# Designing a minibinder against a DUF952 domain-containing protein

The target was a DUF952 domain-containing protein from Actinomycetes.

Target sequence: MIYHLAEPADWEQAHDSGAYDSSTRGIRLEQQGFIHACKDHDQLKRVAQTIYADKPQLLLLTMDEEKLEAAGLEVRYEPGDSRDPNSEVFPHIYGGAIPLDLIECERYQA

Starting binder: GVPILSKEELIRYMRFLRNFIESLSPEPLRYHLRVLEENRKRHDLSEDDRRELDEVIEAIRREIEEKEN

Backbone model:
Amino acid sequence: MIYHLAEPADWEQAHDSGAYDSSTRGIRLEQQGFIHACKDHDQLKRVAQTIYADKPQLLLLTMDEEKLEAAGLEVRYEPGDSRDPNSEVFPHIYGGAIPLDLIECERYQA
Amino acid sequence: GVPILSKEELIRYMRFLRNFIESLSPEPLRYHLRVLEENRKRHDLSEDDRRELDEVIEAIRREIEEKEN
């Protein structure tokens, strides 16, 4: 399982289009080239506490890597800072927007 | 207001934030810039930590300029 923190508005937009294409706070898949994710709950918590520190309401999106791969998406584990190959490694989802039926959504409980 | 961080929390914050500078739009980048600048004032950082923090601040400013232009 890999995880993603979504802002409610981005999740709502995904229902209108049928697929989720937001990456990190105001950056979309088409700008970033991938959708950012977290490898475990520890990494997810640190993203929530740091990157989304000013956002009181977030959604937790949970995805199965094997199901993503079966649908033609690719999960790559890559350094978070492209300028530093030794930076912390995060799963990045390539290949397009994520169909909603591959995503389990719930309210993020900090 | 912005969160008030201990010295150790500030160092962890800036190091983790480096992973996301290129992945954030200008609005959240401005928020994080405020957090770093306000907390920088609160601590007597080592020369190395101050240099590292100033590098992160400059990277954020450059990224904002690049994305808005």

Every structure here, and every gain, loss or lack of change in binding, is a computational estimate rather than a measurement.

## Helix 1 and the start of the loop

The first candidate carried F16W, in the binder's first helix, where the phenylalanine packed against target R46, V47, T50, I51 and F90. The mutation was predicted to strongly disfavor binding. No reliable pose emerged, perhaps because the larger indole did not fit among so many neighbors.

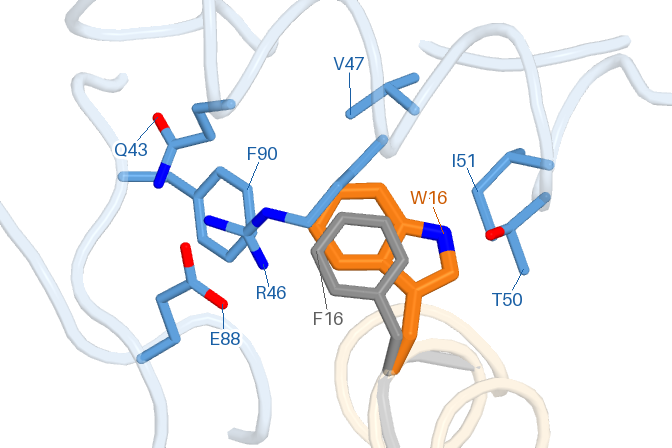
F16W laid onto the earlier pose near target R46, V47, T50, I51 and F90, with the old side chain gray, the new one orange and target residues blue. Here and below, any dashes link polar atoms that lie close in one sampled model; the text follows the consensus of the predictions, so the two can differ.

Next came N19H with E22A. Binder N19 lay against target G80 and F90, while E22, in the following loop, hydrogen-bonded to target S82 and formed a salt bridge with R83, close to the like-charged D81. Predicted affinity fell sharply, again without a convincing pose. Alanine can make neither polar side-chain interaction, though the histidine may also have contributed.

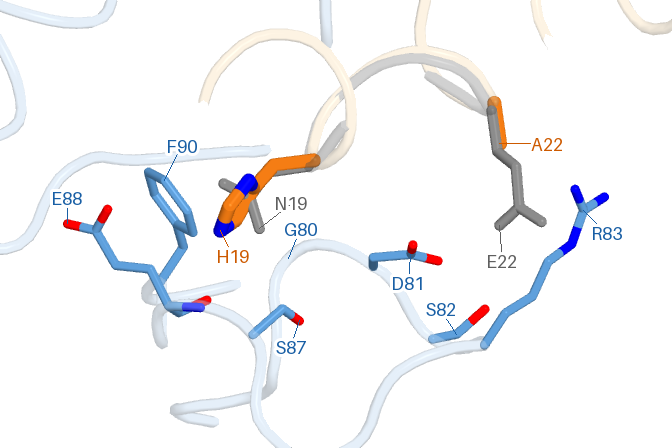
N19H and E22A beside target G80, D81, S82, R83 and F90.

S23E replaced a loop serine that hydrogen-bonded to target Q32. The calculation left binding about unchanged, and the starting design remained the running best. The glutamate packed against target Q32 and F34 and hydrogen-bonded to H36, while binder F20 lost touch with target T24. The new contacts may only have offset the cost of partly burying a charge.

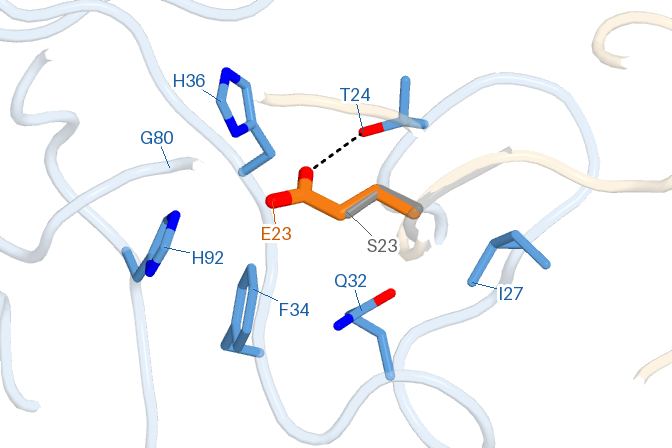
S23E near target Q32, F34 and H36.

F16Q put a polar amide in place of the ring that spanned five target residues. It was predicted to disfavor binding heavily. Glutamine kept target T50 and I51 but lost R46, V47 and F90, suggesting that this site needed a broad nonpolar face.

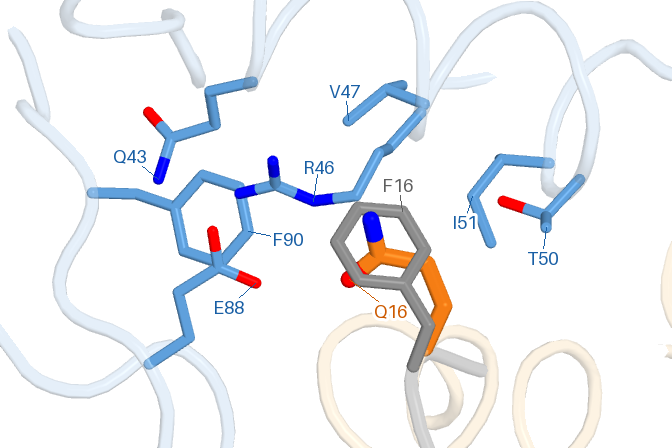
F16Q among target R46, V47, T50, I51 and F90.

N19L changed the asparagine resting on target G80 and F90. Modelled affinity went up, and this candidate became the running best. Leucine touched the same two residues, probably offering the target's aromatic ring a better partner than an amide that is costly to strip of water. Elsewhere, binder E22 moved away from target D81, and binder F20 lost target T24.

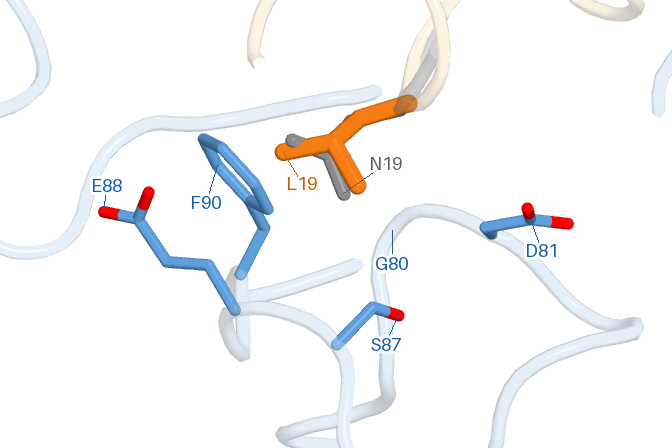
N19L against target G80 and F90.

## The loop and its flanking helices

The next candidate combined S23L, S25E and K67I. Binder S23 hydrogen-bonded to target T24 and Q32; S25 made hydrogen bonds with the backbone of target R25 and packed on G26; K67, in helix 3, only grazed target I27. The set was predicted to weaken binding severely and gave no dependable pose. Two larger side chains may have crowded the loop, but the three effects could not be separated.

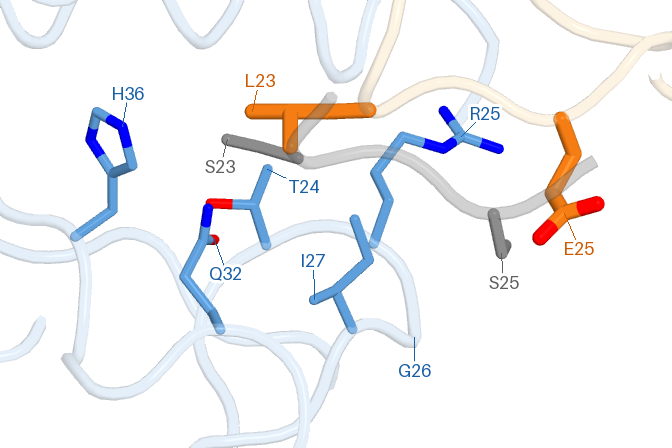
S23L and S25E near target T24, R25, G26 and Q32.

F16V, at the central ring of helix 1, was paired with H32F in helix 2, where the histidine packed on target I51 and hydrogen-bonded to its backbone. In the model, the pair disfavored binding. Valine reached only target T50, F32 packed on target R25 and I51, and binder S25 lost its hydrogen bonds to target R25. The shrunken side chain at 16 was the likelier culprit, given the result with glutamine.

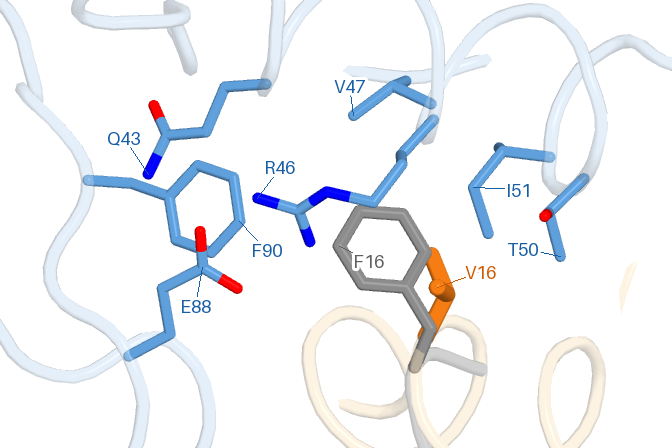
F16V among target R46, V47, T50, I51 and F90.

F20S removed the other interface phenylalanine of helix 1, which sat against target H36, I51 and F90. Computed affinity dropped steeply, and the complex could not be placed with confidence. A small hydroxyl side chain presumably left this largely nonpolar patch unfilled.

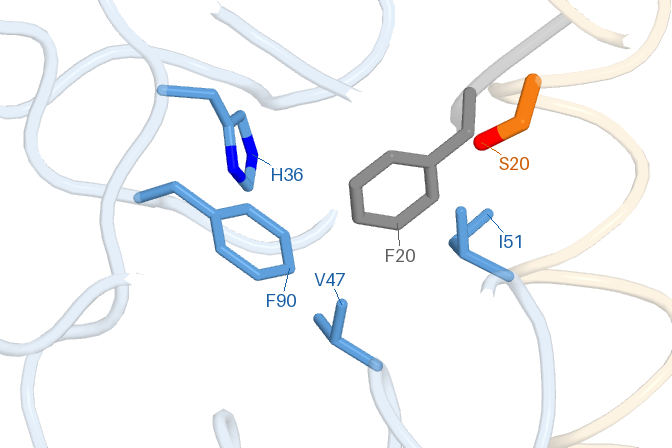
F20S facing target H36, V47, I51 and F90.

Y13M, S25G and H32F were then made together. Binder Y13 packed on target T50, S25 held the backbone of target R25 and touched G26, and H32 engaged target I51. The combination was predicted to strengthen binding, and all three mutations were carried forward. M13 only brushed target T50, F32 still packed on I51, and G25 kept the backbone-to-backbone bond with R25. Binder P28 gained target G26 and E22 gained a bond to the backbone of target S82, although F16 lost target I51 and S23 lost its bond to target Q32. Glycine may have let the two loops settle together, but no single mutation could be credited.

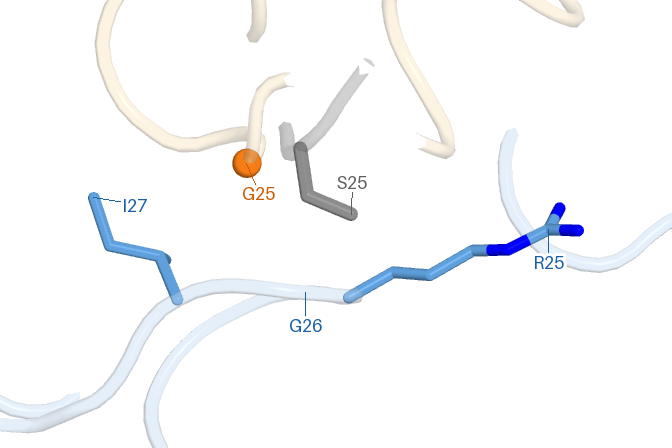
S25G beside target R25, G26 and I27.

G25A added a methyl group to the new glycine, whose contact was the backbone bond with target R25. This was predicted to disfavor binding. Alanine kept the bond and added packing on target G26 and I27, but binder P28 lost target G26. Extra contacts were no benefit here, possibly because even a methyl disturbed the loop's fit or preferred conformation.

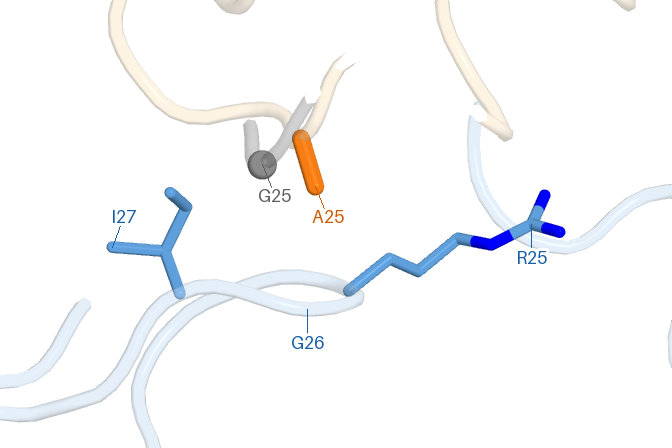
G25A beside target R25, G26 and I27.

L19E and E22V changed the leucine on target F90 and the glutamate bonded to target S82 and R83. Expected affinity went down a long way. E19 left target F90 for S87 and the backbone of E88, close to that residue's negative charge, and binder F16 lost F90 too. V22 merely packed on target R83. The pair seemed to put charge where a nonpolar group belonged while removing it from where it had partners.

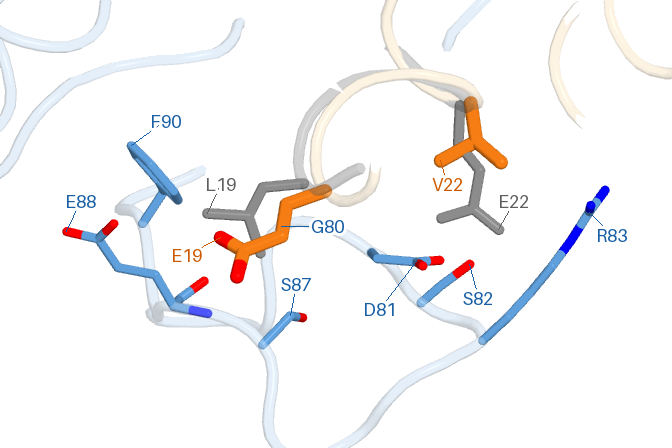
L19E and E22V near target S82, R83, S87, E88 and F90.

M13Y, F16Q and L19P altered three helix 1 residues: M13 at the edge of target T50, F16 on target R46, V47, T50 and F90, and L19 on target F90. The prediction was for much weaker binding. All three replacements made only glancing contacts, and binder F20 lost target H36. Glutamine had already been costly alone, and proline, lacking a backbone NH, may also have distorted the helix.

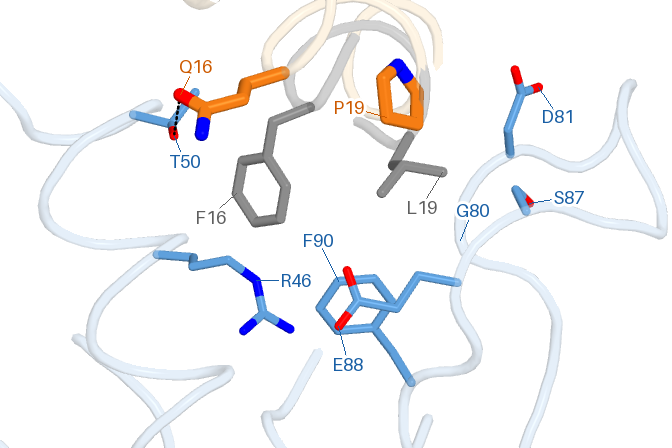
F16Q and L19P near target R46, T50, G80, D81 and F90.

## Around the target's T24–I27 loop

S23V came with R42A. Binder S23 now made just a backbone hydrogen bond to target T24, and R42, in helix 2, had no persistent target contact. The pair was predicted to favor binding and became the running best. Valine kept the bond and packed against target T24, Q32, F34 and H36, while A42 stayed clear of the target. Filling that niche with a compact nonpolar group was the likely gain, though an indirect effect of R42A could not be excluded.

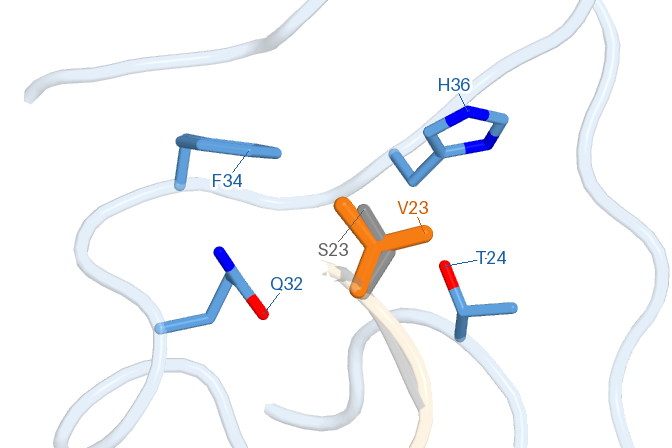
S23V among target T24, Q32, F34 and H36.

V23L, G25S and P28I changed that valine, the glycine bonded to target R25, and the helix 2 proline lying on target R25 and G26. Modelled affinity fell markedly. Leucine kept all of valine's partners and serine added target G26 and I27, but I28 lost target G26 and binder L24 lost target R25. The serine echoed G25A, although the longer leucine or the missing proline could also have shifted the loop.

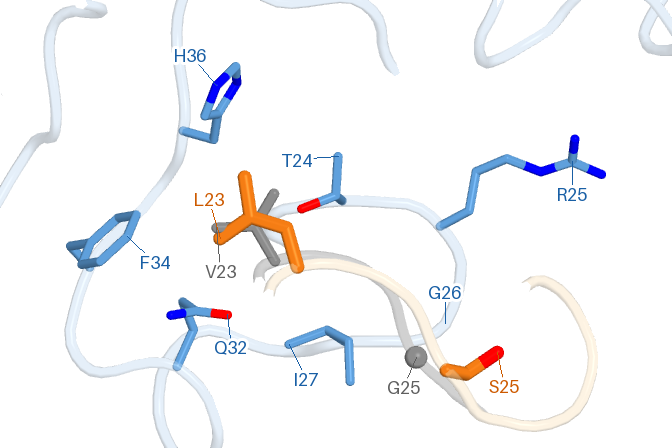
V23L and G25S near target T24, R25, G26, I27, Q32, F34 and H36.

P28Q replaced the same proline, on target R25 and G26, while R62W removed a helix 3 arginine close to the like-charged target R83. Together they were predicted to weaken binding greatly. Q28 retained only target R25, and W62 scarcely reached R83. Binder L24 lost target T24 and R25, and F16 lost target F90. Any relief from repulsion was apparently outweighed, perhaps because proline had been bracing the turn into helix 2.

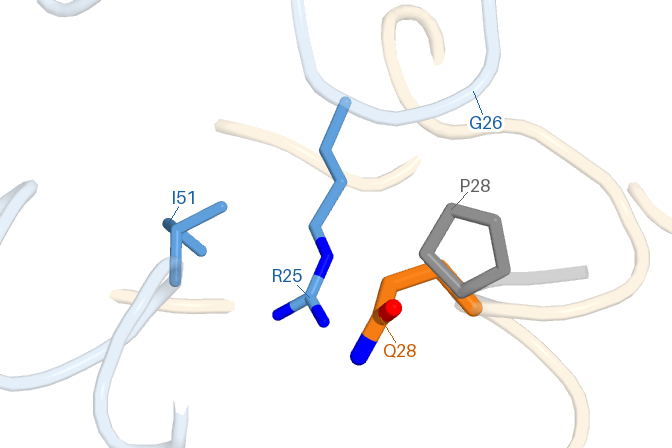
P28Q near target R25, G26 and I51.

M13H, G25K and P26H combined changes at the backbone contact with target R25 and at two peripheral residues, binder M13 skimming target T50 and P26 skimming target G26. The model strongly disfavored binding and found no trustworthy pose. A lysine at 25 may have been too bulky, though the histidines were not tested separately.

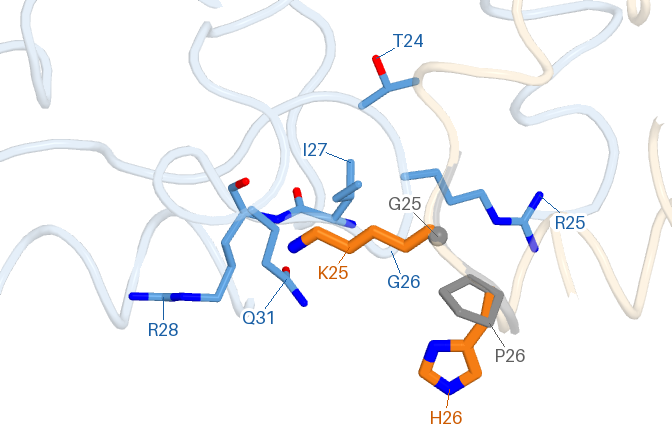
G25K and P26H laid onto the earlier pose near target R25, G26, I27 and R28.

G25Y alone placed an aromatic ring on the residue bonded to the backbone of target R25. Predicted affinity went down sharply. Tyrosine packed on target G26, I27 and Q31 and hydrogen-bonded to Q31, but the bond to R25 was gone. Binder V23 also lost target H36, and P28 lost target G26. The ring probably made its contacts at the expense of the close fit between backbones.

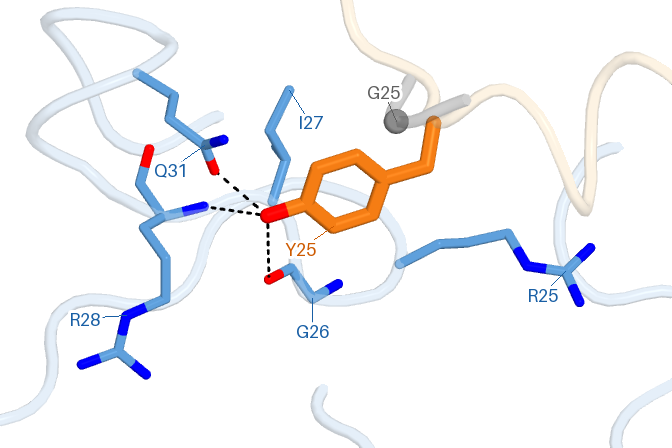
G25Y near target R25, G26, I27 and Q31.

## The face of helix 2

F32I exchanged the ring on target I51 for a branched aliphatic side chain. It was predicted to weaken binding substantially. I32 made no lasting contact, and new packing by binder L17 on target T50 and L24 on target I51 did not compensate. Histidine and phenylalanine had both reached I51, so a ring's length and shape seemed to matter more than hydrophobicity alone.

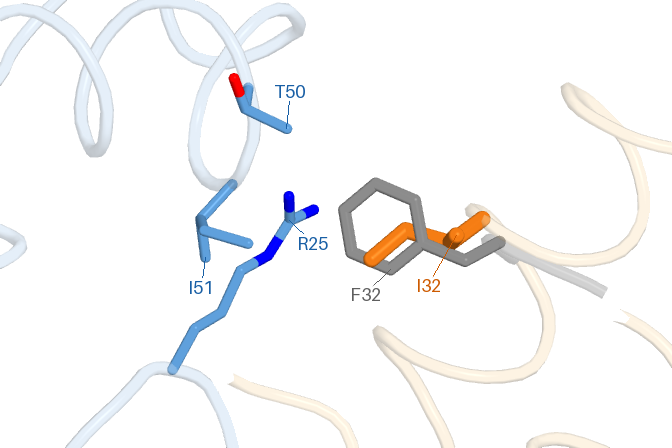
F32I near target R25, T50 and I51.

L17Y, Y31F and R62N changed a leucine that grazed target I51, a tyrosine packed on target D54, and the arginine near target R83. The trio was predicted to disfavor binding strongly. Y17 packed on target I51, F31 stayed on D54, and N62 was out of contact, while binder F16 gained target I51 but lost F90. Slippage of F16 or a less polar neighbor for the aspartate may have contributed, but the contacts did not clearly explain so large a loss.

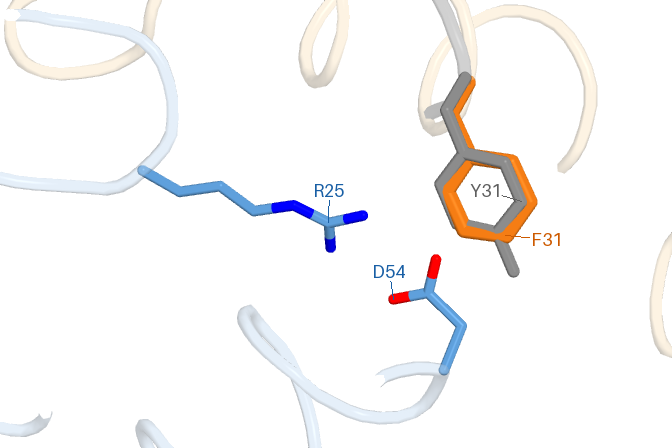
Y31F near target R25 and D54.

## The interface as a whole

The best design overall was the S23V and R42A candidate, which also carried N19L, Y13M, S25G and H32F. It had a confidently modelled interface and was predicted to bind far better than the start.

Final binder: GVPILSKEELIRMMRFLRLFIEVLGPEPLRYFLRVLEENRKAHDLSEDDRRELDEVIEAIRREIEEKEN

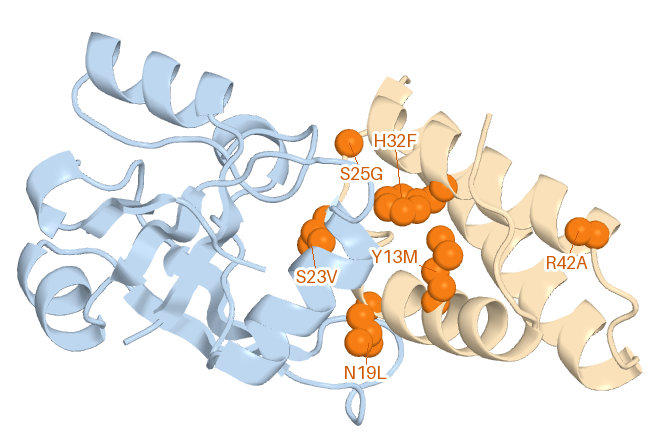
The final complex, with the target pale blue, the binder pale orange and side chains that differ from the start as orange spheres.

The predictions favored a nonpolar helix 1 face, with binder F16 on target R46, V47, T50 and F90, F20 on target H36, V47, I51 and F90, and leucine at 19 beside target F90. In the loop they favored glycine at 25, backbone-bonded to target R25, and designs with valine at 23 against target T24, Q32, F34 and H36. Helix 2 did best with a ring at 32 to reach target I51. Binder E22 near target S82 and R83, P28 on target R25 and G26, and Y31 on target D54 appeared worth keeping, though each was changed only in combination.

The changes to avoid, by these predictions, were a larger, smaller or polar residue at 16, serine at 20, a side chain added to G25 and isoleucine at 32, and less certainly an acid or proline at 19 and leucine at 23. In the models, this target favored side chains of the right shape and closely paired loop backbones over simply adding contacts.